Student: The target is a bacterial four-helix bundle protein.

Target sequence: MNLMANYKNLIAWQKAHKLALLIYKLTESFPRHEQFALTTQLRRAVLSIPTNIVEGYNRKSKKEFVHFIDIALGSVAEVEYLLEFSVDLGYINEADIKESKMLIVEVGKLLWSIQKSQLQP

Starting minibinder: DDEDDVAEDLQYFVENIAPLKLEYDRLYREAVASGDPEAIAAVNREFNRTTLAAFKEWIRRRQ

Computed backbone of the complex, before any changes:
Amino acid sequence: MNLMANYKNLIAWQKAHKLALLIYKLTESFPRHEQFALTTQLRRAVLSIPTNIVEGYNRKSKKEFVHFIDIALGSVAEVEYLLEFSVDLGYINEADIKESKMLIVEVGKLLWSIQKSQLQP
Amino acid sequence: DDEDDVAEDLQYFVENIAPLKLEYDRLYREAVASGDPEAIAAVNREFNRTTLAAFKEWIRRRQ
């Protein structure tokens, strides 16, 4: 597993994975009418983050790796938006998403740093 | 908590969760291209069902 050889990428994956577990658990409380709408959208977006980190690292090309990290960064933004939207809809409150928001920030910073390091001459 | 646990979690994810997500991405693109809203809904339904099962099994194994 190539990801184990790069500590920063592994940390980004671990935090993204933890975020995915939190979101899957959090969305179990969403109303049934959201099961194939918002619940699915949130779960899809958050799982995209660790998946693209792993897939990017497997590609071995810097160009392909940066592409997958870029996708993961887009999914970080989507998760943040959908969590805030879920609060606005009254499905959860700000206290419920505190840990998830901290992980979103940490993952976003790590992925940005990883992507920047690959674009440096 | 240690490198062996991290390696086990990563291996499980790579073998059992990531493939489901990658297949979903492919099927989702095909469903969108078809223009059929029911095809999109079916792909989303299956993805939610299978990934939830995989996560629950993973949590059970770690207890």

Tutor: Every structure and binding outcome here comes from prediction rather than measurement.

Student: The first design changes the binder's phenylalanine 13 to lysine. Phe13, in helix 1, packs against the target's Trp13, Pro50, Thr51 and Val54. In the model, does this tighten or loosen the complex?

Tutor: It loosens the modelled complex, and no reliable pose emerges. That patch is largely nonpolar, so it probably suits an aromatic ring better than a charge that needs water. The starting design remains the baseline.

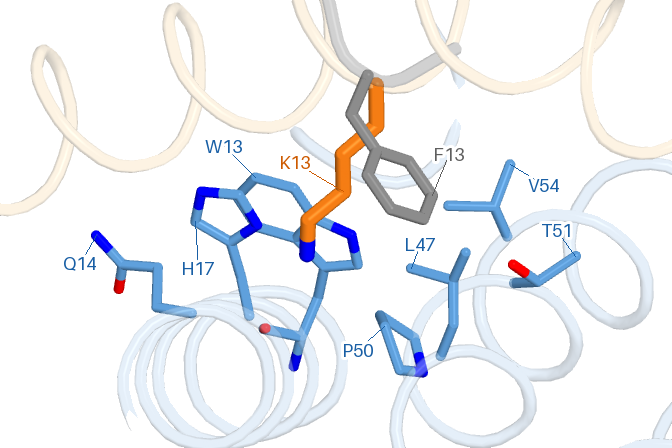
Phenylalanine 13 to lysine, laid onto the earlier pose, with the old side chain gray, the new one orange and target residues, including Trp13, Pro50 and Val54, blue. Here and below, any dashes link polar atoms that lie close in one sampled model; the text follows the consensus of the predictions, so the two can differ.

Student: Asn44, in the binder's helix 2, touches the target's Thr40. With asparagine 44 to aspartate, would the binder be expected to lose grip?

Tutor: No, its predicted grip tightens greatly, and this becomes the baseline. Asp44 touches the target's Phe36 as well as Thr40. A negative charge might suit the nearby target Arg44, but no salt bridge appears, so the contacts hardly explain so large a gain.

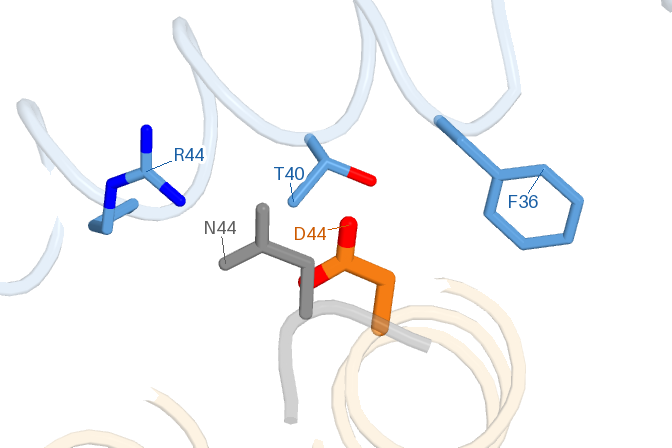
Asparagine 44 to aspartate, with target Phe36, Thr40 and Arg44.

Student: Take threonine 51 to isoleucine, leucine 52 to methionine and lysine 56 to asparagine, all in helix 2. Thr51 hydrogen-bonds to target Tyr24 and touches Leu47, Leu52 rests on target Tyr24 and Glu28, and Lys56 forms a salt bridge with that glutamate. Is this a predicted gain in affinity?

Tutor: No, computed affinity falls, so the baseline stands. Ile51 keeps the packing but cannot hydrogen-bond, Met52 touches only Tyr24, and Asn56 has no steady partner. Losing the polar links may be the cost, though no single change can be blamed.

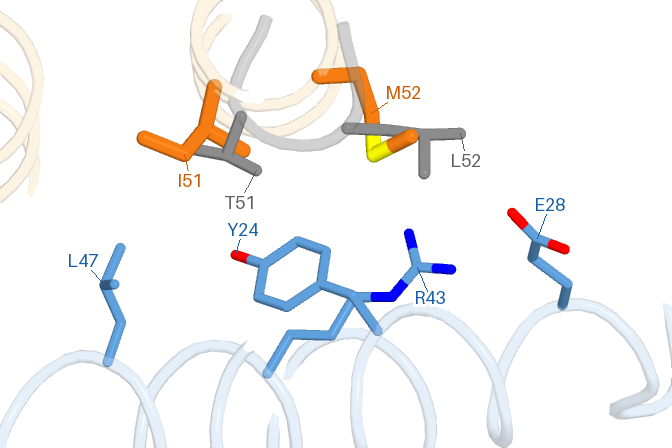
Threonine 51 to isoleucine and leucine 52 to methionine, with target Tyr24, Glu28 and Leu47.

Student: The binder's Phe13 now touches target His17 along with Trp13, Pro50, Thr51 and Val54. Weaker or stronger in the model: phenylalanine 13 to methionine?

Tutor: Much weaker, with no dependable predicted pose, and we keep the baseline. Methionine is nonpolar too, which suggests that this site also needs the ring's broad, rigid shape.

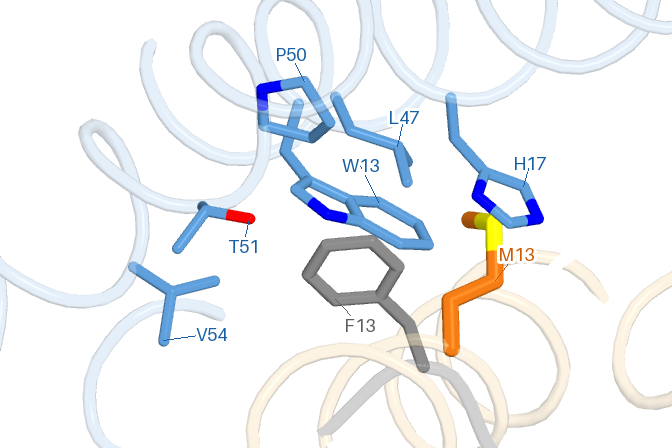
Phenylalanine 13 to methionine, laid onto the earlier pose, with target Trp13, His17, Pro50 and Val54.

Student: What about valine 6 to lysine, leucine 10 to phenylalanine and asparagine 48 to aspartate? In helix 1, Val6 touches target Leu10, while the binder's own Leu10 meets target Met1, Leu3, Met4 and Trp13. In helix 2, Asn48 hydrogen-bonds to target Thr40 and Arg43. Does the modelled complex tighten or loosen?

Tutor: It loosens sharply, the prediction settles on no clear pose, and the baseline holds. Lysine brings charge to a greasy contact, phenylalanine may crowd its site, and aspartate loses the amide's hydrogen-bond donor. Any of these could be responsible.

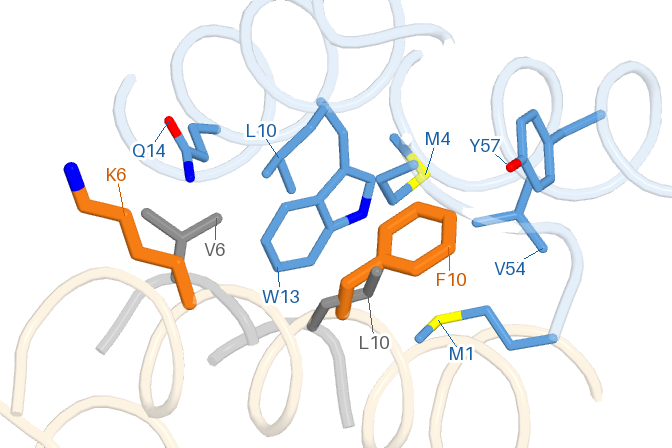
Leucine 10 to phenylalanine and valine 6 to lysine, with target Met1, Met4, Leu10 and Trp13.

Student: Trp58, in the binder's helix 2, lies against target His17 and Leu21. Would tryptophan 58 to phenylalanine cost it grip in the prediction?

Tutor: Yes, its predicted grip loosens, so tryptophan stays for now. Phe58 keeps His17 but loses Leu21, and the binder's hydrogen bonds from Asn48 to target Arg43 and Thr51 to target Tyr24 disappear. Despite some new packing elsewhere, the smaller ring seems to seat helix 2 less well in this design.

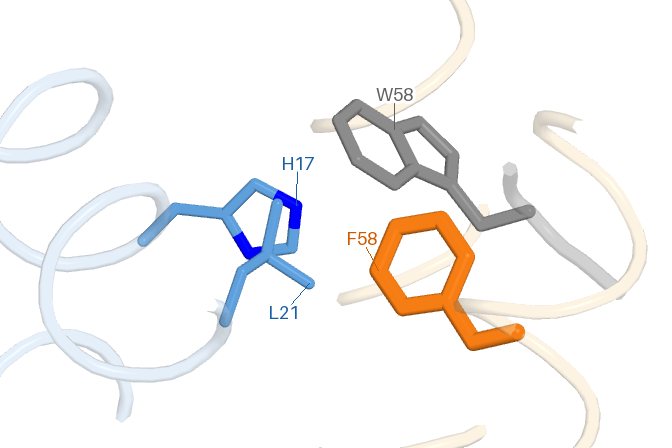
Tryptophan 58 to phenylalanine, with target His17 and Leu21.

Student: Ala18, in the binder's helix 1, only grazes target Thr51. Is alanine 18 to methionine computed to raise affinity?

Tutor: Yes, predicted affinity improves, making this the baseline. Met18 packs against the target's Thr51, Val54 and Glu55. Its long, flexible side chain probably covers surface that a methyl group cannot reach.

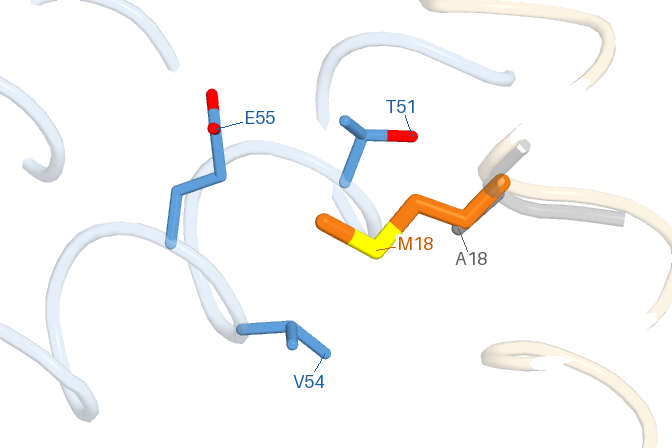
Alanine 18 to methionine, with target Thr51, Val54 and Glu55.

Student: The binder's Phe47, in helix 2, rests on target Arg43, Arg44 and Leu47. Is phenylalanine 47 to methionine predicted to be weaker or stronger?

Tutor: Weaker in the model, so it is dropped. Met47 merely brushes target Tyr24, Thr40, Arg43 and Arg44, and the binder's Leu52 loses target Glu28. Arginines offer carbon stems and flat charged ends, which a ring probably covers better than a thin chain.

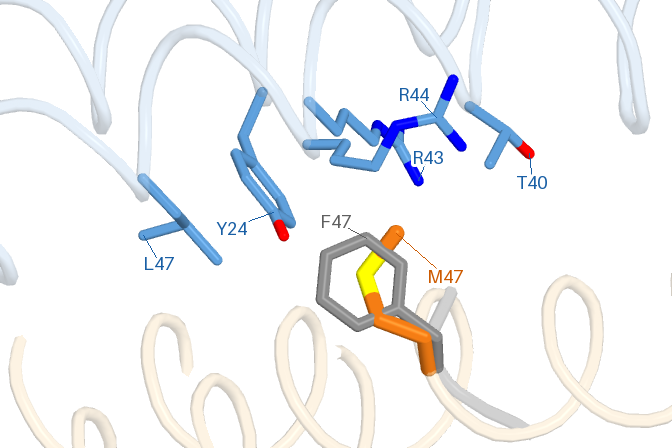
Phenylalanine 47 to methionine, with target Arg43, Arg44 and Leu47.

Student: Consider valine 14 to tyrosine with leucine 52 to alanine. Val14, in helix 1, touches target Met1 and Val54, and Leu52 touches target Tyr24 and Glu28. Tighter or looser in the model?

Tutor: Neither; the modelled complex is about as tight, and the baseline stays. Tyr14 keeps only Val54, Ala52 keeps only Tyr24, and the binder's Lys56 loses its salt bridge to Glu28. These lost contacts may matter little, or the changes may offset each other.

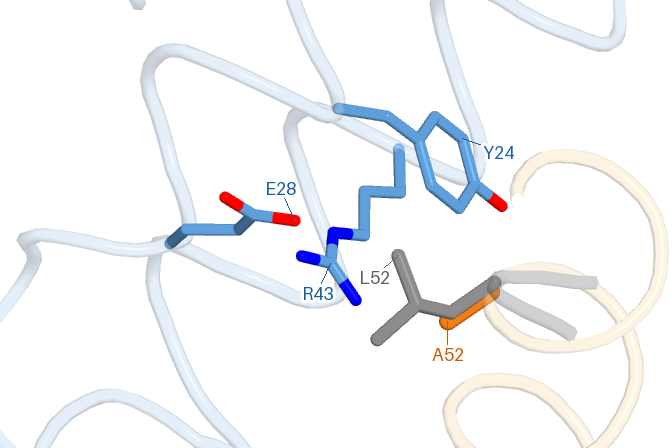
Leucine 52 to alanine, with target Tyr24, Glu28 and Arg43.

Student: Leu22, in the binder's helix 1, touches target Thr51, and Phe47 sits on target Arg43, Arg44 and Leu47. With leucine 22 to asparagine and phenylalanine 47 to tyrosine, is a loss of grip expected?

Tutor: Yes, the predicted grip loosens greatly, and neither change is kept. Tyr47 retains the packing and adds a hydrogen bond to Arg43's backbone, but Asn22 scarcely reaches target Thr51 and Glu55. The binder's Ala7 and Lys21 also lose target Met4 and Arg44, respectively. Lost nonpolar contact or an awkwardly buried hydroxyl could be at fault; an extra hydrogen bond guarantees nothing.

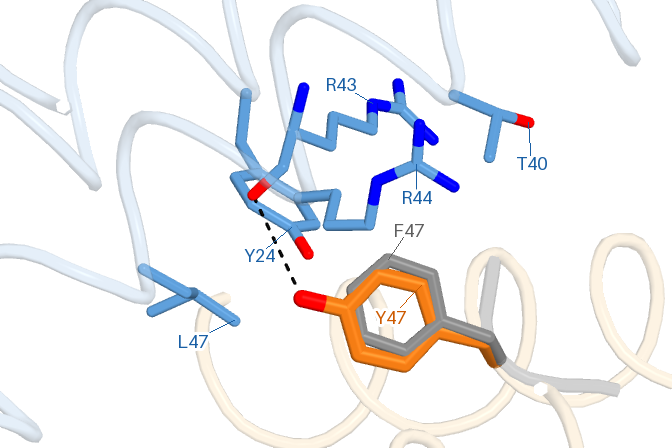
Phenylalanine 47 to tyrosine, with target Arg43, Arg44 and Leu47.

Student: With Met18 in the binder, Phe13 still touches target Trp13, His17, Pro50, Thr51 and Val54. Is phenylalanine 13 to methionine a predicted gain here?

Tutor: No, computed affinity drops steeply again, leaving the baseline as it is. Met13 holds Trp13, His17 and Pro50 but misses Thr51 and Val54. The binder's Lys21 gains a hydrogen bond to target Ser48, while its Ala7 and Leu22 lose contacts. Methionine apparently fills this site less well.

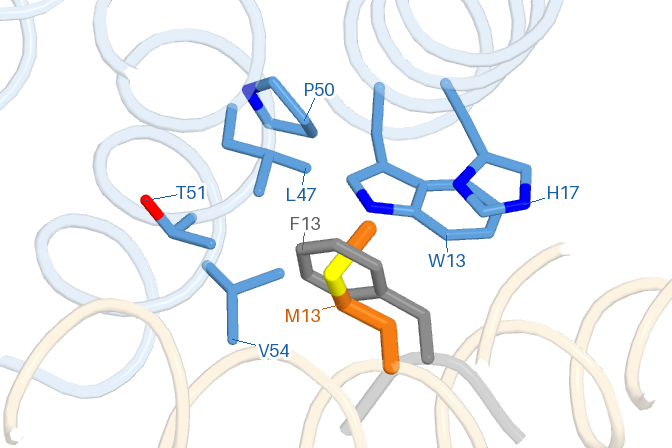
Phenylalanine 13 to methionine, with target Trp13, His17, Pro50, Thr51 and Val54.

Student: The binder's Asp2, in a loop, has no steady target contact, and Ala7, in helix 1, touches target Met4. Weaker or stronger in the model: aspartate 2 to serine with alanine 7 to arginine?

Tutor: Stronger by prediction, and both enter the baseline. Arg7 hydrogen-bonds to the backbone of target Met4 and packs against target Leu10, while the binder's Val6 gains target Trp13 and Gln14. Ser2 has no steady partner either. Arginine's reach is a plausible explanation, but the pair's effects cannot be separated.

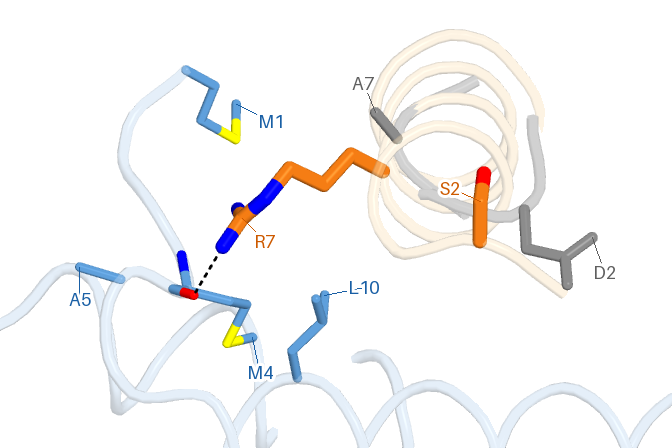
Alanine 7 to arginine and aspartate 2 to serine, with target Met4 and Leu10.

Student: Now take valine 14 to isoleucine, leucine 52 to serine and tryptophan 58 to phenylalanine. On the target, Val14 touches Met1 and Val54, Leu52 touches Tyr24 and Glu28, and Trp58 touches His17 and Leu21. Does the computed complex tighten or loosen?

Tutor: It tightens in the model, and all three join the baseline. Ile14 keeps valine's partners, Ser52 hydrogen-bonds to target Arg43, and Phe58 now holds both His17 and Leu21. The binder's Lys56 salt bridge is lost, along with a little packing. Since Phe58 alone fared worse earlier, its effect may depend on context, or the other changes may outweigh it.

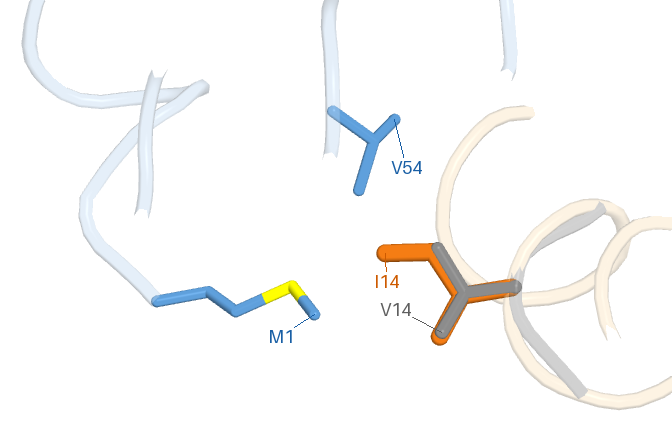
Valine 14 to isoleucine, with target Met1 and Val54.

Student: The binder's Met18 covers target Thr51, Val54 and Glu55, and Asn48 hydrogen-bonds to target Thr40, Arg43 and the Gln35 backbone. Would methionine 18 to glutamate with asparagine 48 to threonine be expected to lose grip?

Tutor: Yes, the predicted grip loosens severely, with no trustworthy pose, so the baseline stays. Glu18 might be repelled by Glu55, and threonine may be too short for asparagine's hydrogen bonds. Either or both could matter.

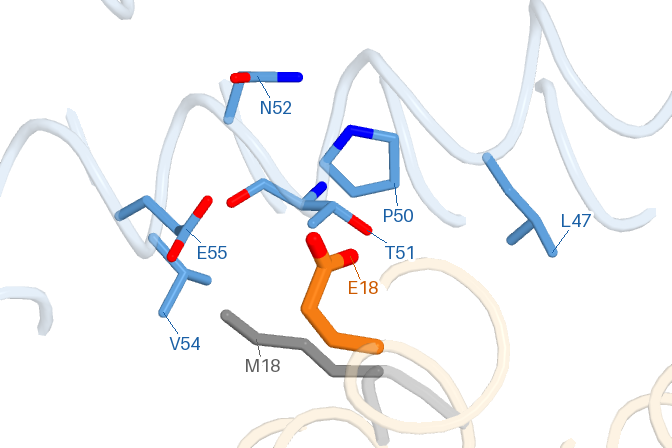
Methionine 18 to glutamate, laid onto the earlier pose, with target Thr51, Val54 and Glu55.

Student: Phe55, in the binder's helix 2, packs against target His17, Leu21, Tyr24 and Leu47. Is phenylalanine 55 to lysine a computed gain in affinity?

Tutor: No, predicted affinity falls heavily and no convincing pose remains, so Phe55 stays. Lysine would probably bury a charge among leucines and rings while giving up broad aromatic contact.

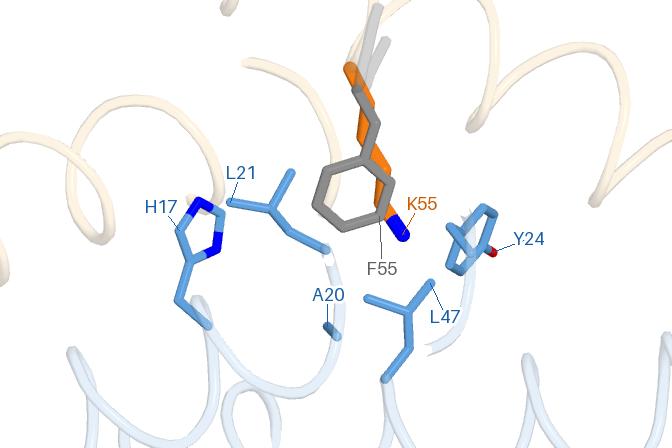
Phenylalanine 55 to lysine, laid onto the earlier pose, with target His17, Leu21, Tyr24 and Leu47.

Student: In this baseline, Arg7 touches target Met4, and Phe13 touches target Trp13, Pro50, Thr51 and Val54. Weaker or stronger in the model: arginine 7 to histidine with phenylalanine 13 to methionine?

Tutor: Predicted to be weaker, so neither is carried forward. His7 has no steady contact, and the binder's Val6 loses target Trp13. Met13 keeps the ring's partners and adds target His17, but its earlier results suggest that touching the same residues need not mean fitting as well. Either change may contribute.

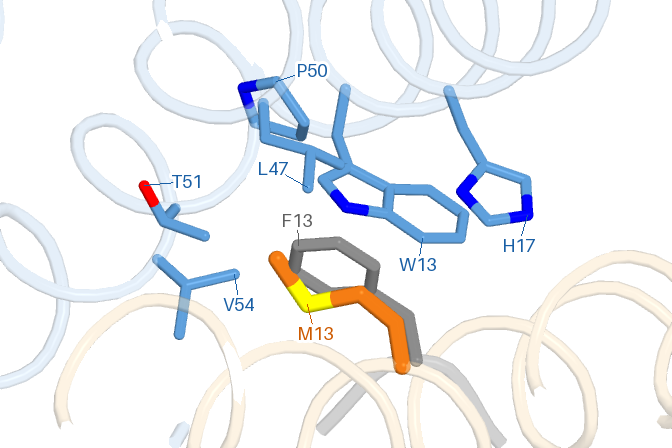
Phenylalanine 13 to methionine, with target Trp13, His17, Pro50, Thr51 and Val54.

Student: The binder's Asp44 touches target Phe36 and Thr40. Does aspartate 44 to asparagine tighten or loosen the modelled complex?

Tutor: Neither; it is predicted to hold about as well, and Asp44 stays. Asn44 keeps both contacts. Aspartate's large early benefit therefore seems to depend on context, and the charge looks dispensable in this version of the binder.

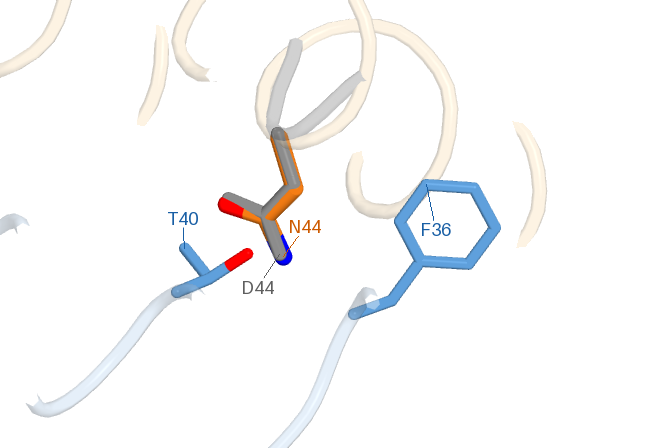
Aspartate 44 to asparagine, with target Phe36 and Thr40.

Student: Which design comes out best overall?

Tutor: The baseline carrying Ser2, Arg7, Ile14, Met18, Asp44, Ser52 and Phe58. It is predicted to bind far better than the start, with a confidently modelled interface.

Final sequence: DSEDDVREDLQYFIENIMPLKLEYDRLYREAVASGDPEAIAAVDREFNRTTSAAFKEFIRRRQ

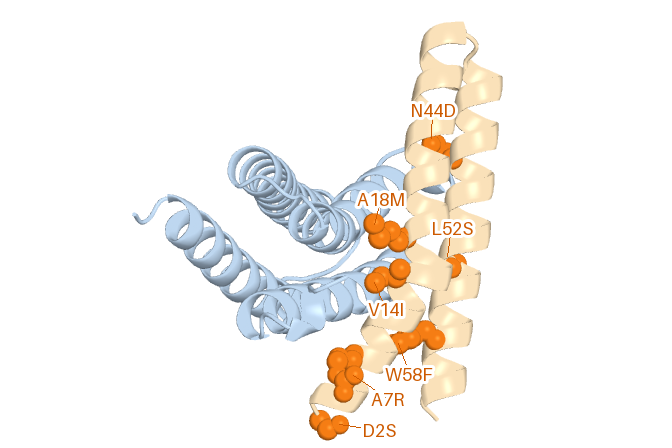
The whole final complex, with the target pale blue, the binder pale orange and side chains that differ from the start as orange spheres.

Student: What does this target want from a binder?

Tutor: The predictions favor phenylalanine at three binder positions: 13 against target Trp13, Pro50 and Val54; 47 against target Arg43, Arg44 and Leu47; and 55 against target Leu21 and Tyr24. They also favor a long nonpolar side chain at 18, reaching target Val54.

With less certainty, since these changed only in groups, they favor aliphatic residues at binder positions 6, 10 and 22, arginine at 7, and hydrogen bonds from Asn48 and Thr51 to the target's Thr40, Arg43 and Tyr24. Positions 14 and 52 look more tolerant, while the choices at 44 and 58 seem to depend on the rest of the binder.

The predictions argue against putting charges into the nonpolar patches, replacing the rings at 13 or 47 with methionine, and judging a change by its new contacts alone.